The surface this nanobody covers on small ubiquitin-related modifier 2 (SUMO2) is a groove between a β-strand and an α-helix, together with the neighbouring loops. Hydrophobic side chains line the groove, and positively charged ones border it.

Target sequence: MADEKPKEGVKTENNDHINLKVAGQDGSVVQFKIKRHTPLSKLMKAYCERQGLSMRQIRFRFDGQPINETDTPAQLEMEDEDTIDVFQQQTGGVY

Starting nanobody: EVQLVESGGGLVKPGGSLRLSCAASGRALSDYISAWFRQAPGKEREFVSAISDDGTTYYADSVKGRFTISRDNAKNSLYLQMNSLRAEDTAVYYCAASDLFIGDGSELAFDYWGQGTLVTVSS

Predicted complex (target, then binder):
């Protein structure tokens, strides 16, 4: 159904909550609801606190791309029920 | 940015009913996910119920079927209707709001909290 937006200046229509899934490499999934214009850093910090992890230990990616602290669901064009993937932060050539 | 004030707590007998209210000011509750939490003496605060901006409701298993959350946007207020009350429902009940909700209810997501209202269920 087309969202017929009123004239210009209508930006608030997209600040509803959407459902996102955060998937760990262990197969775990945590579901979130977040406003489309809320920085994803809030979700990422909450995930780490819930899981007992440090932000420095893991990376968050959407569609294969790293999520930056100021990114919002709206900016990344996330849709309802989209998935964020979590990966261990491991760098360097040494084990 | 949003201020929350609970009311409606009191003493009630088992099997009774009580309705809690949470008045919001500063921002519209319809912009937030709103929730009730409770804390019994000596226990950690636990999730009771939530209502999202689209009207979807969530309930802890222990209260499902007995409690009903609702929101009145014109009054900018959140309500919790508690029926069939039991001694285990004795707690301080808190109203909370946030733009984030985790899983089936985690207080870690909530930024704004009221002061709490005491509900005592006792013969």
């Amino acid at each position: 159904m087309a969202d017929e937006k009123p004239k210009e200046g209508v930006k608030t229509e997209n600040n509803d909550h959407i459902n996102l899934k955060v998937a760990g490499q262990d197969g775990s999934v945590v579901q979130f609801k977040i406003k489309r214009h809320t920085p994803l850093s809030k979700l990422m910090k909450a995930y780490c606190e819930r899981q007992g992890l440090s932000m420095r230990q893991i990376r968050f990616r959407f569609d294969g791309q790293p999520i930056n602290e100021t990114d919002t669901p709206a900016q990344l064009e996330m849709e309802d029920e989209d998935t964020i993937d979590v990966f261990q932060q491991q760098t360097g050539g040494v084990y | 940015e949003v201020q929350l004030v609970e009311s409606g707590g009191g003493l009630v007998k088992p099997g009774g009913s009580l309705r809690l209210s949470c008045a919001a000011s500063g921002r519209a509750l319809s912009d937030y996910i709103s929730a009730w939490f409770r804390q019994a003496p000596g226990k950690e605060r636990e999730f009771v119920s939530a209502i999202s901006d689209d009207g979807t409701t969530y309930y802890a298993d222990s209260v499902k079927g007995r409690f009903t959350i609702s929101r009145d946007n014109a009054k900018n207020s959140l309500y919790l209707q508690m029926n069939s009350l039991r001694a285990e429902d004795t707690a301080v009940y808190y109203c909370a709001a946030s733009d984030l909700f985790i899983g089936d209810g985690s207080e870690l997501a909530f930024d704004y909290w009221g002061q709490g209202t005491l509900v005592t269920v006792s013969s």

Numbering is sequential along each chain, not by an antibody scheme. The binder's third complementarity-determining loop, CDR3, pairs with the target's backbone at Q31, K33 and K35 and faces the helix carrying K42 and R50. CDR1 and CDR2 lie toward target H17, K33 and K35.

Nothing here is measured: structures and outcomes alike are computed predictions. Each candidate is made from, and compared with, the best design so far, called the reference.

## Candidate 1: D31→Y

Does the variant with D31→Y in CDR1 bind more tightly than the starting design?

Result: Yes, more tightly, by prediction. The aspartate offers only a backbone hydrogen bond to target K35. Tyrosine keeps it, rests against that lysine and hydrogen-bonds to target N15. Its ring probably suits the lysine's long hydrocarbon stem. D31→Y enters the reference.

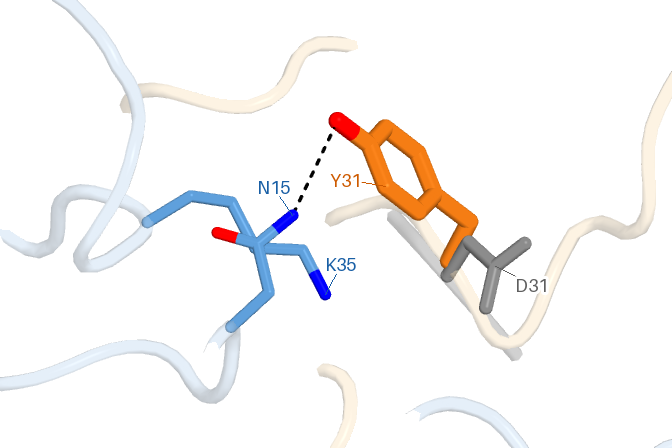
D31→Y beside target N15 and K35, with the old side chain gray, the new one orange and target residues blue. In every panel, a dashed line is a polar contact in that particular model; some don't hold up in repeat predictions, and the text doesn't count them.

## Candidate 2: I33→E

What is the verdict on I33→E in CDR1?

Result: Strongly detrimental, as modelled. Isoleucine lies against target H17 and K33. Glutamate stays against H17 and adds a hydrogen bond to it, but loses K33 despite their opposite charges. Nonpolar contact seems to matter more here than charge. The reference stands.

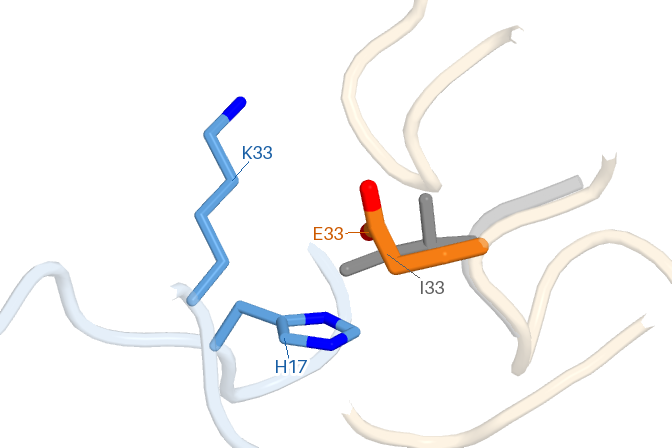
I33→E with target H17 and K33.

## Candidate 3: G103→P

At your best estimate, does G103→P in CDR3 strengthen, weaken or preserve binding?

Result: It weakens predicted binding. Glycine forms a backbone hydrogen bond with target Q31, whereas proline only grazes Q31 and F32. Proline lacks an amide hydrogen and restricts the backbone, either of which could spoil strand pairing. Glycine stays.

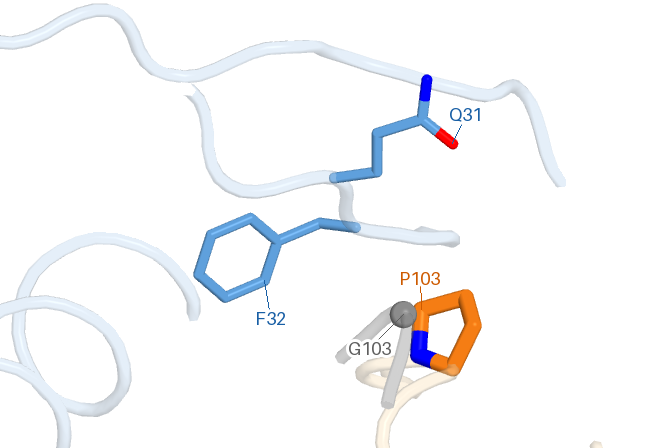
G103→P beside target Q31 and F32.

## Candidate 4: D54→Q

How would you rate D54→Q in CDR2?

Result: Harmful, the prediction says. Aspartate only brushes target K33, while glutamine contacts target D16 and hydrogen-bonds to it. Those added contacts do not explain the decline, though losing a negative charge near a lysine might. The replacement is dropped.

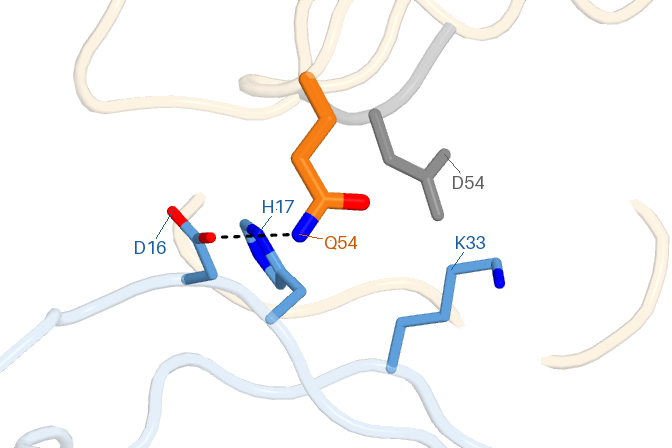
D54→Q with target D16, H17 and K33.

## Candidate 5: I102→D

Does the variant with I102→D in CDR3 bind more tightly than the reference?

Result: No, it is predicted to bind far less tightly. Isoleucine nestles against target F32 and R50. Aspartate still touches F32 and forms a salt bridge with R50, but the binder loses backbone hydrogen bonds from D99 to target H17 and from G103 to target Q31. A charge in the hydrophobic groove probably unsettles the loop. Isoleucine stays.

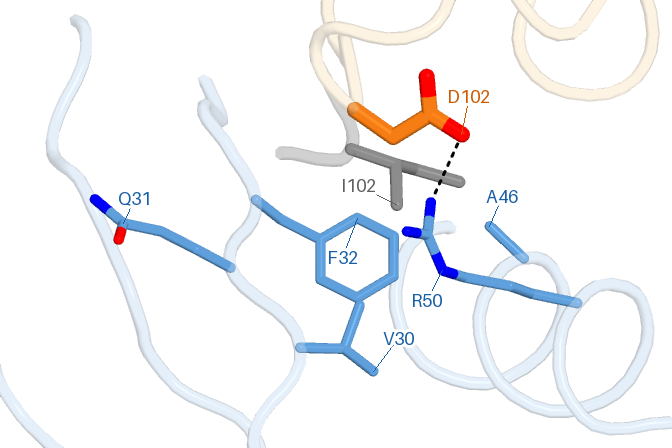
I102→D among target V30, Q31, F32, A46 and R50.

## Candidate 6: D104→N

Your verdict on D104→N in CDR3?

Result: Detrimental, by computation. A salt bridge with target R50 becomes a hydrogen bond, and a new contact between binder I102 and target A46 does not compensate. Asparagine nearly matches aspartate in size, so the missing charge is the likely cause. The reference is unchanged.

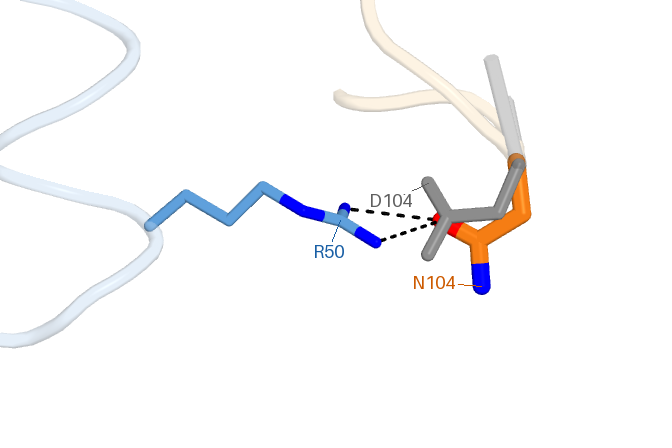
D104→N next to target R50.

## Candidate 7: S98→E, F101→Q, I102→V

Would you expect S98→E, F101→Q and I102→V, all in CDR3, to strengthen, weaken or preserve binding?

Result: They greatly weaken it, by this prediction. In the reference, binder S98 hydrogen-bonds to target K42, F101 pairs with the backbone of target K33, and I102 meets target F32 and R50. The variant cannot be placed reliably on the target, so its contacts are unknown. No single replacement can be blamed, and none is kept.

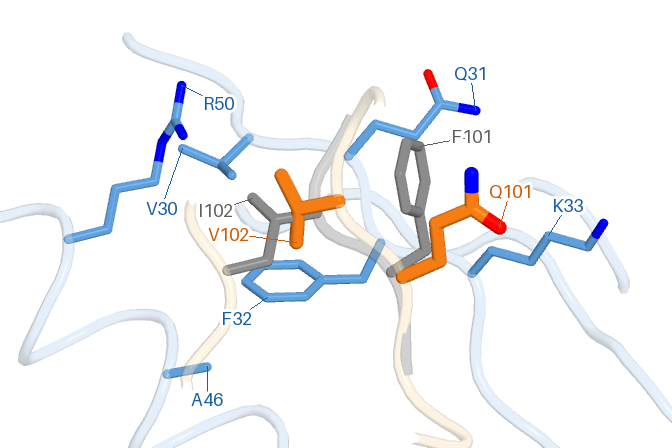
I102→V and F101→Q with target residues including F32, K33 and R50.

## Candidate 8: D54→G

How does D54→G in CDR2 rate?

Result: Harmful, as computed. Glycine gives up the light touch on target K33 and makes no lasting contact. Since both a longer and a smaller neutral residue fall short, the aspartate's charge looks useful even without close contact. D54 remains.

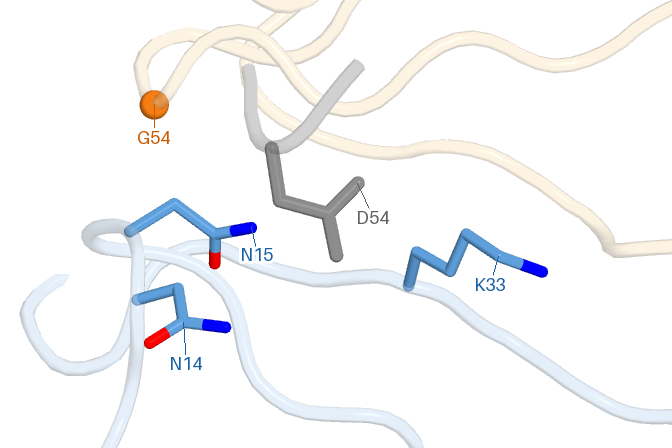
D54→G with target N14, N15 and K33.

## Candidate 9: G103→L

With G103→L in CDR3, does the nanobody bind more tightly than the reference?

Result: Yes, tighter binding is predicted. Leucine preserves the backbone hydrogen bond with target Q31 and adds side-chain contact with Q31 and F32. Unlike proline, it appears to cover more surface while leaving the strands paired. G103→L is carried forward.

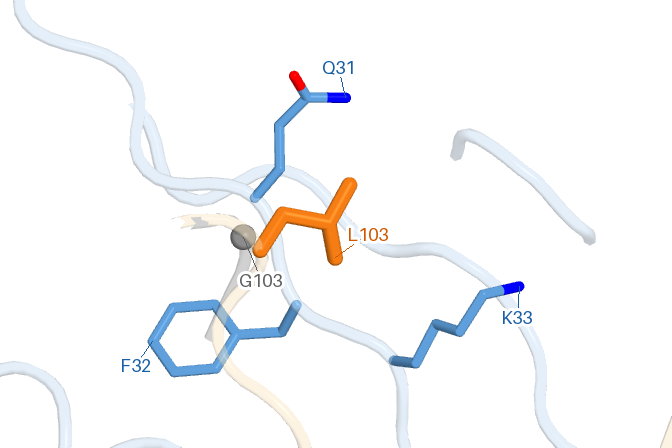
G103→L beside target Q31, F32 and K33.

## Candidate 10: D104→R

What verdict does D104→R in CDR3 earn?

Result: Severely detrimental, in the prediction. The aspartate lies against target R50 in a salt bridge, while the arginine variant has no dependable placement. Repulsion between two positive side chains is plausible, and fits the smaller loss with neutral asparagine. The aspartate is retained.

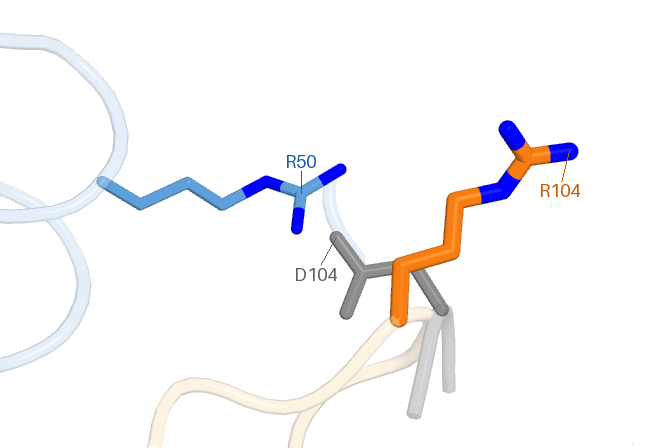
D104→R with target R50.

## Candidate 11: Y58→W

What is your estimate for Y58→W in CDR2: stronger, weaker or preserved binding?

Result: Roughly preserved, as modelled. Either ring leans on target K33, although with tryptophan binder S52 loses its contact with that lysine. The larger ring offers no evident advantage, and the reference keeps tyrosine.

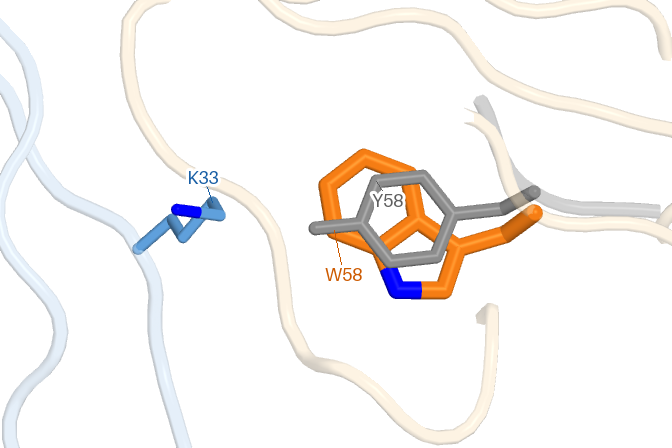
Y58→W beside target K33.

## Candidate 12: S106→T

How would you rate S106→T in CDR3?

Result: Very harmful, by prediction. Serine has no stable target contact, threonine just reaches target R50, and binder L103 gains contact with target K33. These contacts do not explain so large a loss. Perhaps the branched side chain disturbs the loop's shape. Serine stays.

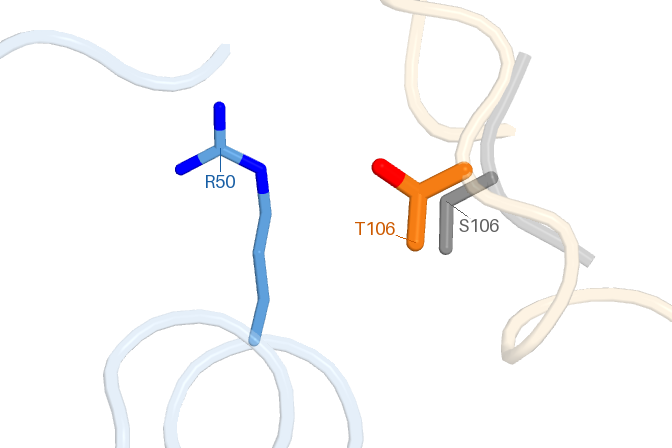
S106→T near target R50.

## Candidate 13: D111→W

Does the variant with D111→W, late in CDR3, bind more tightly than the reference?

Result: No, less tightly, as computed. Tryptophan rests on target K42 but cannot keep the aspartate's salt bridge to it. Binder S98 also loses its hydrogen bond to that lysine, and binder Y58 its contact with target K33. Bulk seems a poor substitute for charge here, and the reference stands.

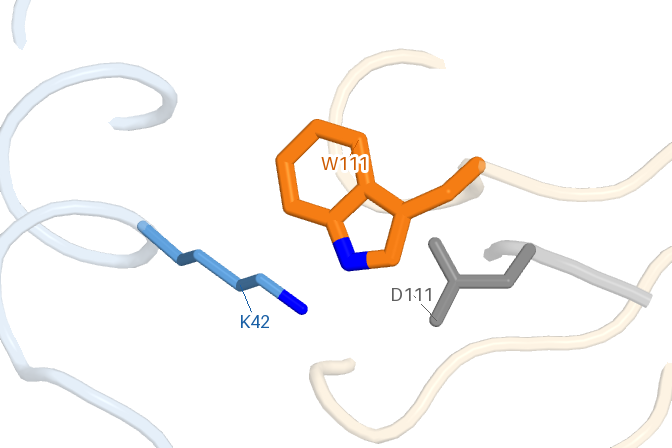
D111→W next to target K42.

## Candidate 14: L103→D

And the verdict on L103→D in CDR3?

Result: Detrimental to predicted binding. Aspartate keeps the backbone bond and contact with target Q31 but loses target F32. Binder Y58 gains a hydrogen bond to target K33, which is not enough. This suggests that leucine's value lies in covering the aromatic ring, and leucine remains.

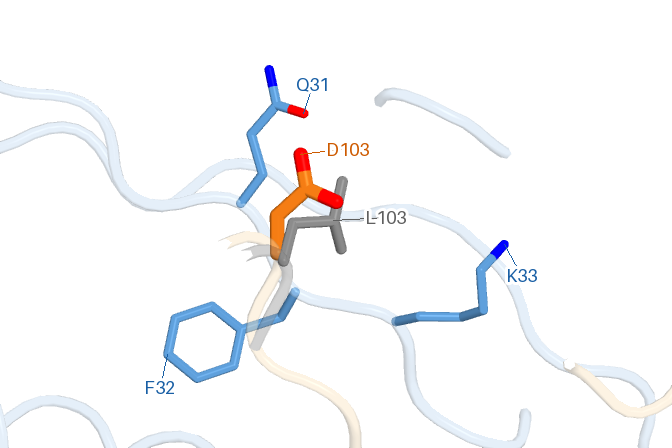
L103→D with target Q31, F32 and K33.

## Candidate 15: I33→S, Y58→W, L103→W

Do you estimate that I33→S, Y58→W and L103→W, one in each CDR, strengthen, weaken or preserve binding?

Result: They weaken modelled binding sharply. In the reference, binder I33 touches target H17 and K33, Y58 touches the same lysine, and L103 covers target Q31 and F32. No trustworthy arrangement emerges for the variant. Y58→W alone is about neutral, so suspicion falls on the small serine, the bulky W103 or the combination. All three are discarded.

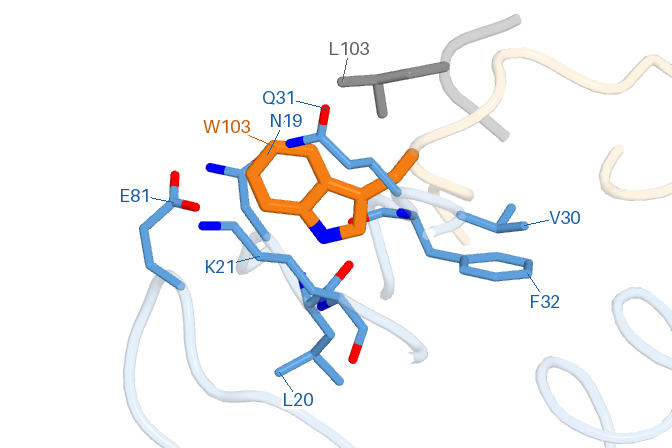
L103→W, with the variant laid onto the earlier design's pose, near target residues including V30, Q31 and F32.

## Candidate 16: L108→G

What rating would you give L108→G in CDR3?

Result: Harmful, according to the prediction. Leucine lies across E49 and R50 of the target helix, while glycine scarcely reaches E49. Lost side-chain contact, perhaps with a floppier loop, could account for it. Leucine is kept.

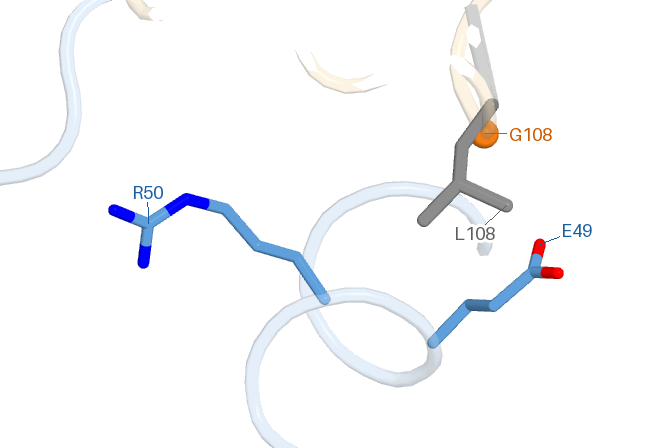
L108→G beside target E49 and R50.

## Candidate 17: S30→E, L103→V, D104→I

Does a variant combining S30→E in CDR1 with L103→V and D104→I in CDR3 bind more tightly than the reference?

Result: No, far weaker binding is predicted. Beforehand, binder S30 has no persistent contact, L103 covers target Q31 and F32, and D104 pairs with target R50. The variant's position is too uncertain to assign contacts. Losing the D104 charge fits earlier results, but its share cannot be separated. The reference holds.

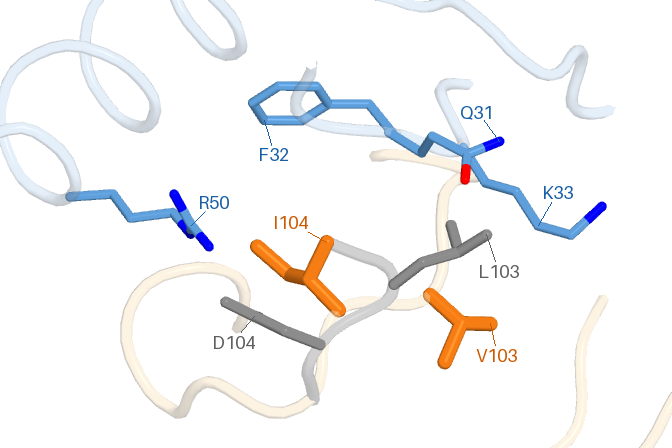
L103→V and D104→I, with the variant laid onto the earlier design's pose, beside target Q31, F32, K33 and R50.

## Candidate 18: T56→S, E107→Y, A109→D

What is the verdict on T56→S in CDR2 together with E107→Y and A109→D in CDR3?

Result: Beneficial, as modelled. Tyrosine settles against A46 of the target helix, where glutamate has no lasting contact. Binder position 56 has none before or after, and position 109 gives up a faint touch on target K42.

Elsewhere, binder D54 gains a salt bridge with target K33, L103 reaches the same lysine, and S106 hydrogen-bonds to target R50. In exchange, binder D53 loses a salt bridge with target K35, S98 its hydrogen bond to target K42, and L108 its contact with target E49. A ring covering alanine's methyl group is chemically sensible, but the credit belongs to the set. All three enter the reference.

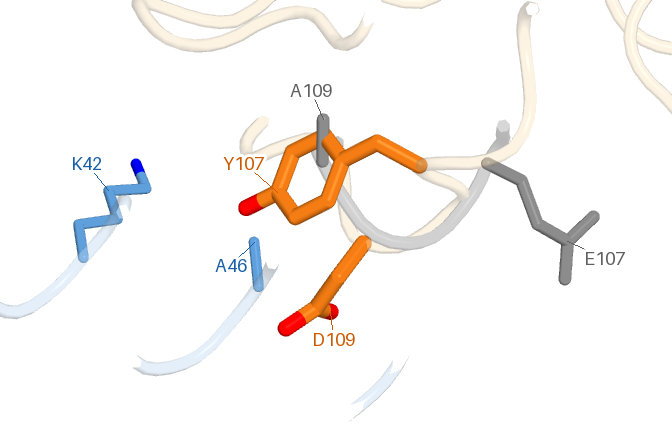
E107→Y and A109→D with target K42 and A46.

## Candidate 19: D53→R

By your estimate, does D53→R in CDR2 strengthen, weaken or preserve binding?

Result: It weakens computed binding. Aspartate sits near the like charge of target D16, but touches target H17 and hydrogen-bonds to its backbone and side chain. Arginine trades all this for a salt bridge with D16, and binder D99 loses its backbone bond to H17 too. The histidine network appears to be worth more than the new charge pair. D53 stays.

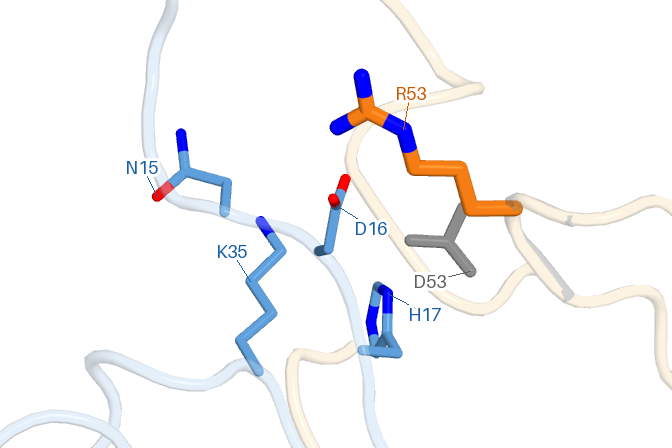
D53→R among target N15, D16, H17 and K35.

## What this target wants

The best design overall is candidate 18, carrying D31→Y, T56→S, G103→L, E107→Y and A109→D. It is predicted to bind far better than the start, with a confidently modelled interface.

Final sequence: EVQLVESGGGLVKPGGSLRLSCAASGRALSYYISAWFRQAPGKEREFVSAISDDGSTYYADSVKGRFTISRDNAKNSLYLQMNSLRAEDTAVYYCAASDLFILDGSYLDFDYWGQGTLVTVSS

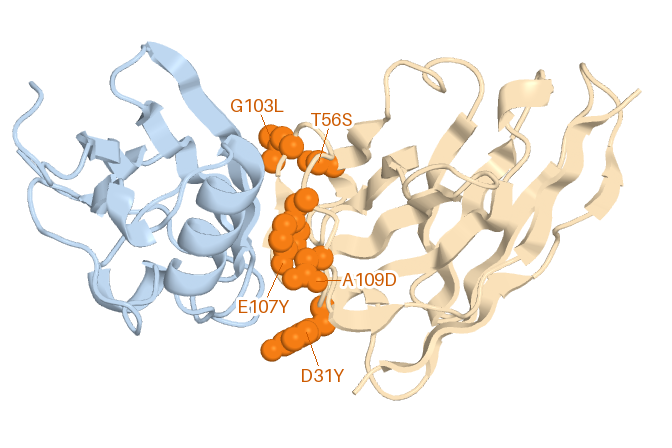
The whole final complex, with the target pale blue, the binder pale orange and side chains that differ from the start as orange spheres.

The predictions favor a CDR3 that pairs with the target strand through the backbones of binder D99, F101 and L103, and fills the groove with hydrophobic side chains. Binder L100, never varied here, touches target F32, I34, K42 and L43, while binder I102 and L103 also cover F32. Leucine is preferred to glycine at binder position 108, and Y107 reaches the helix as part of a favored set.

Around the groove, they favor acidic binder residues facing basic target ones: D104 with R50, D111 and the untested D99 with K42, and D54 with K33. In the binder's other loops, they favor tyrosine at 31, nonpolar isoleucine at 33 and aspartate at 53 for its bonds to target H17, with either tyrosine or tryptophan acceptable at 58.

They disfavor acidic residues at binder positions 33, 102 and 103, proline at 103, threonine at 106, and loss of the charges around the rim. A new salt bridge or hydrogen bond is not expected to help when it costs strand pairing, hydrophobic contact or the network around target H17.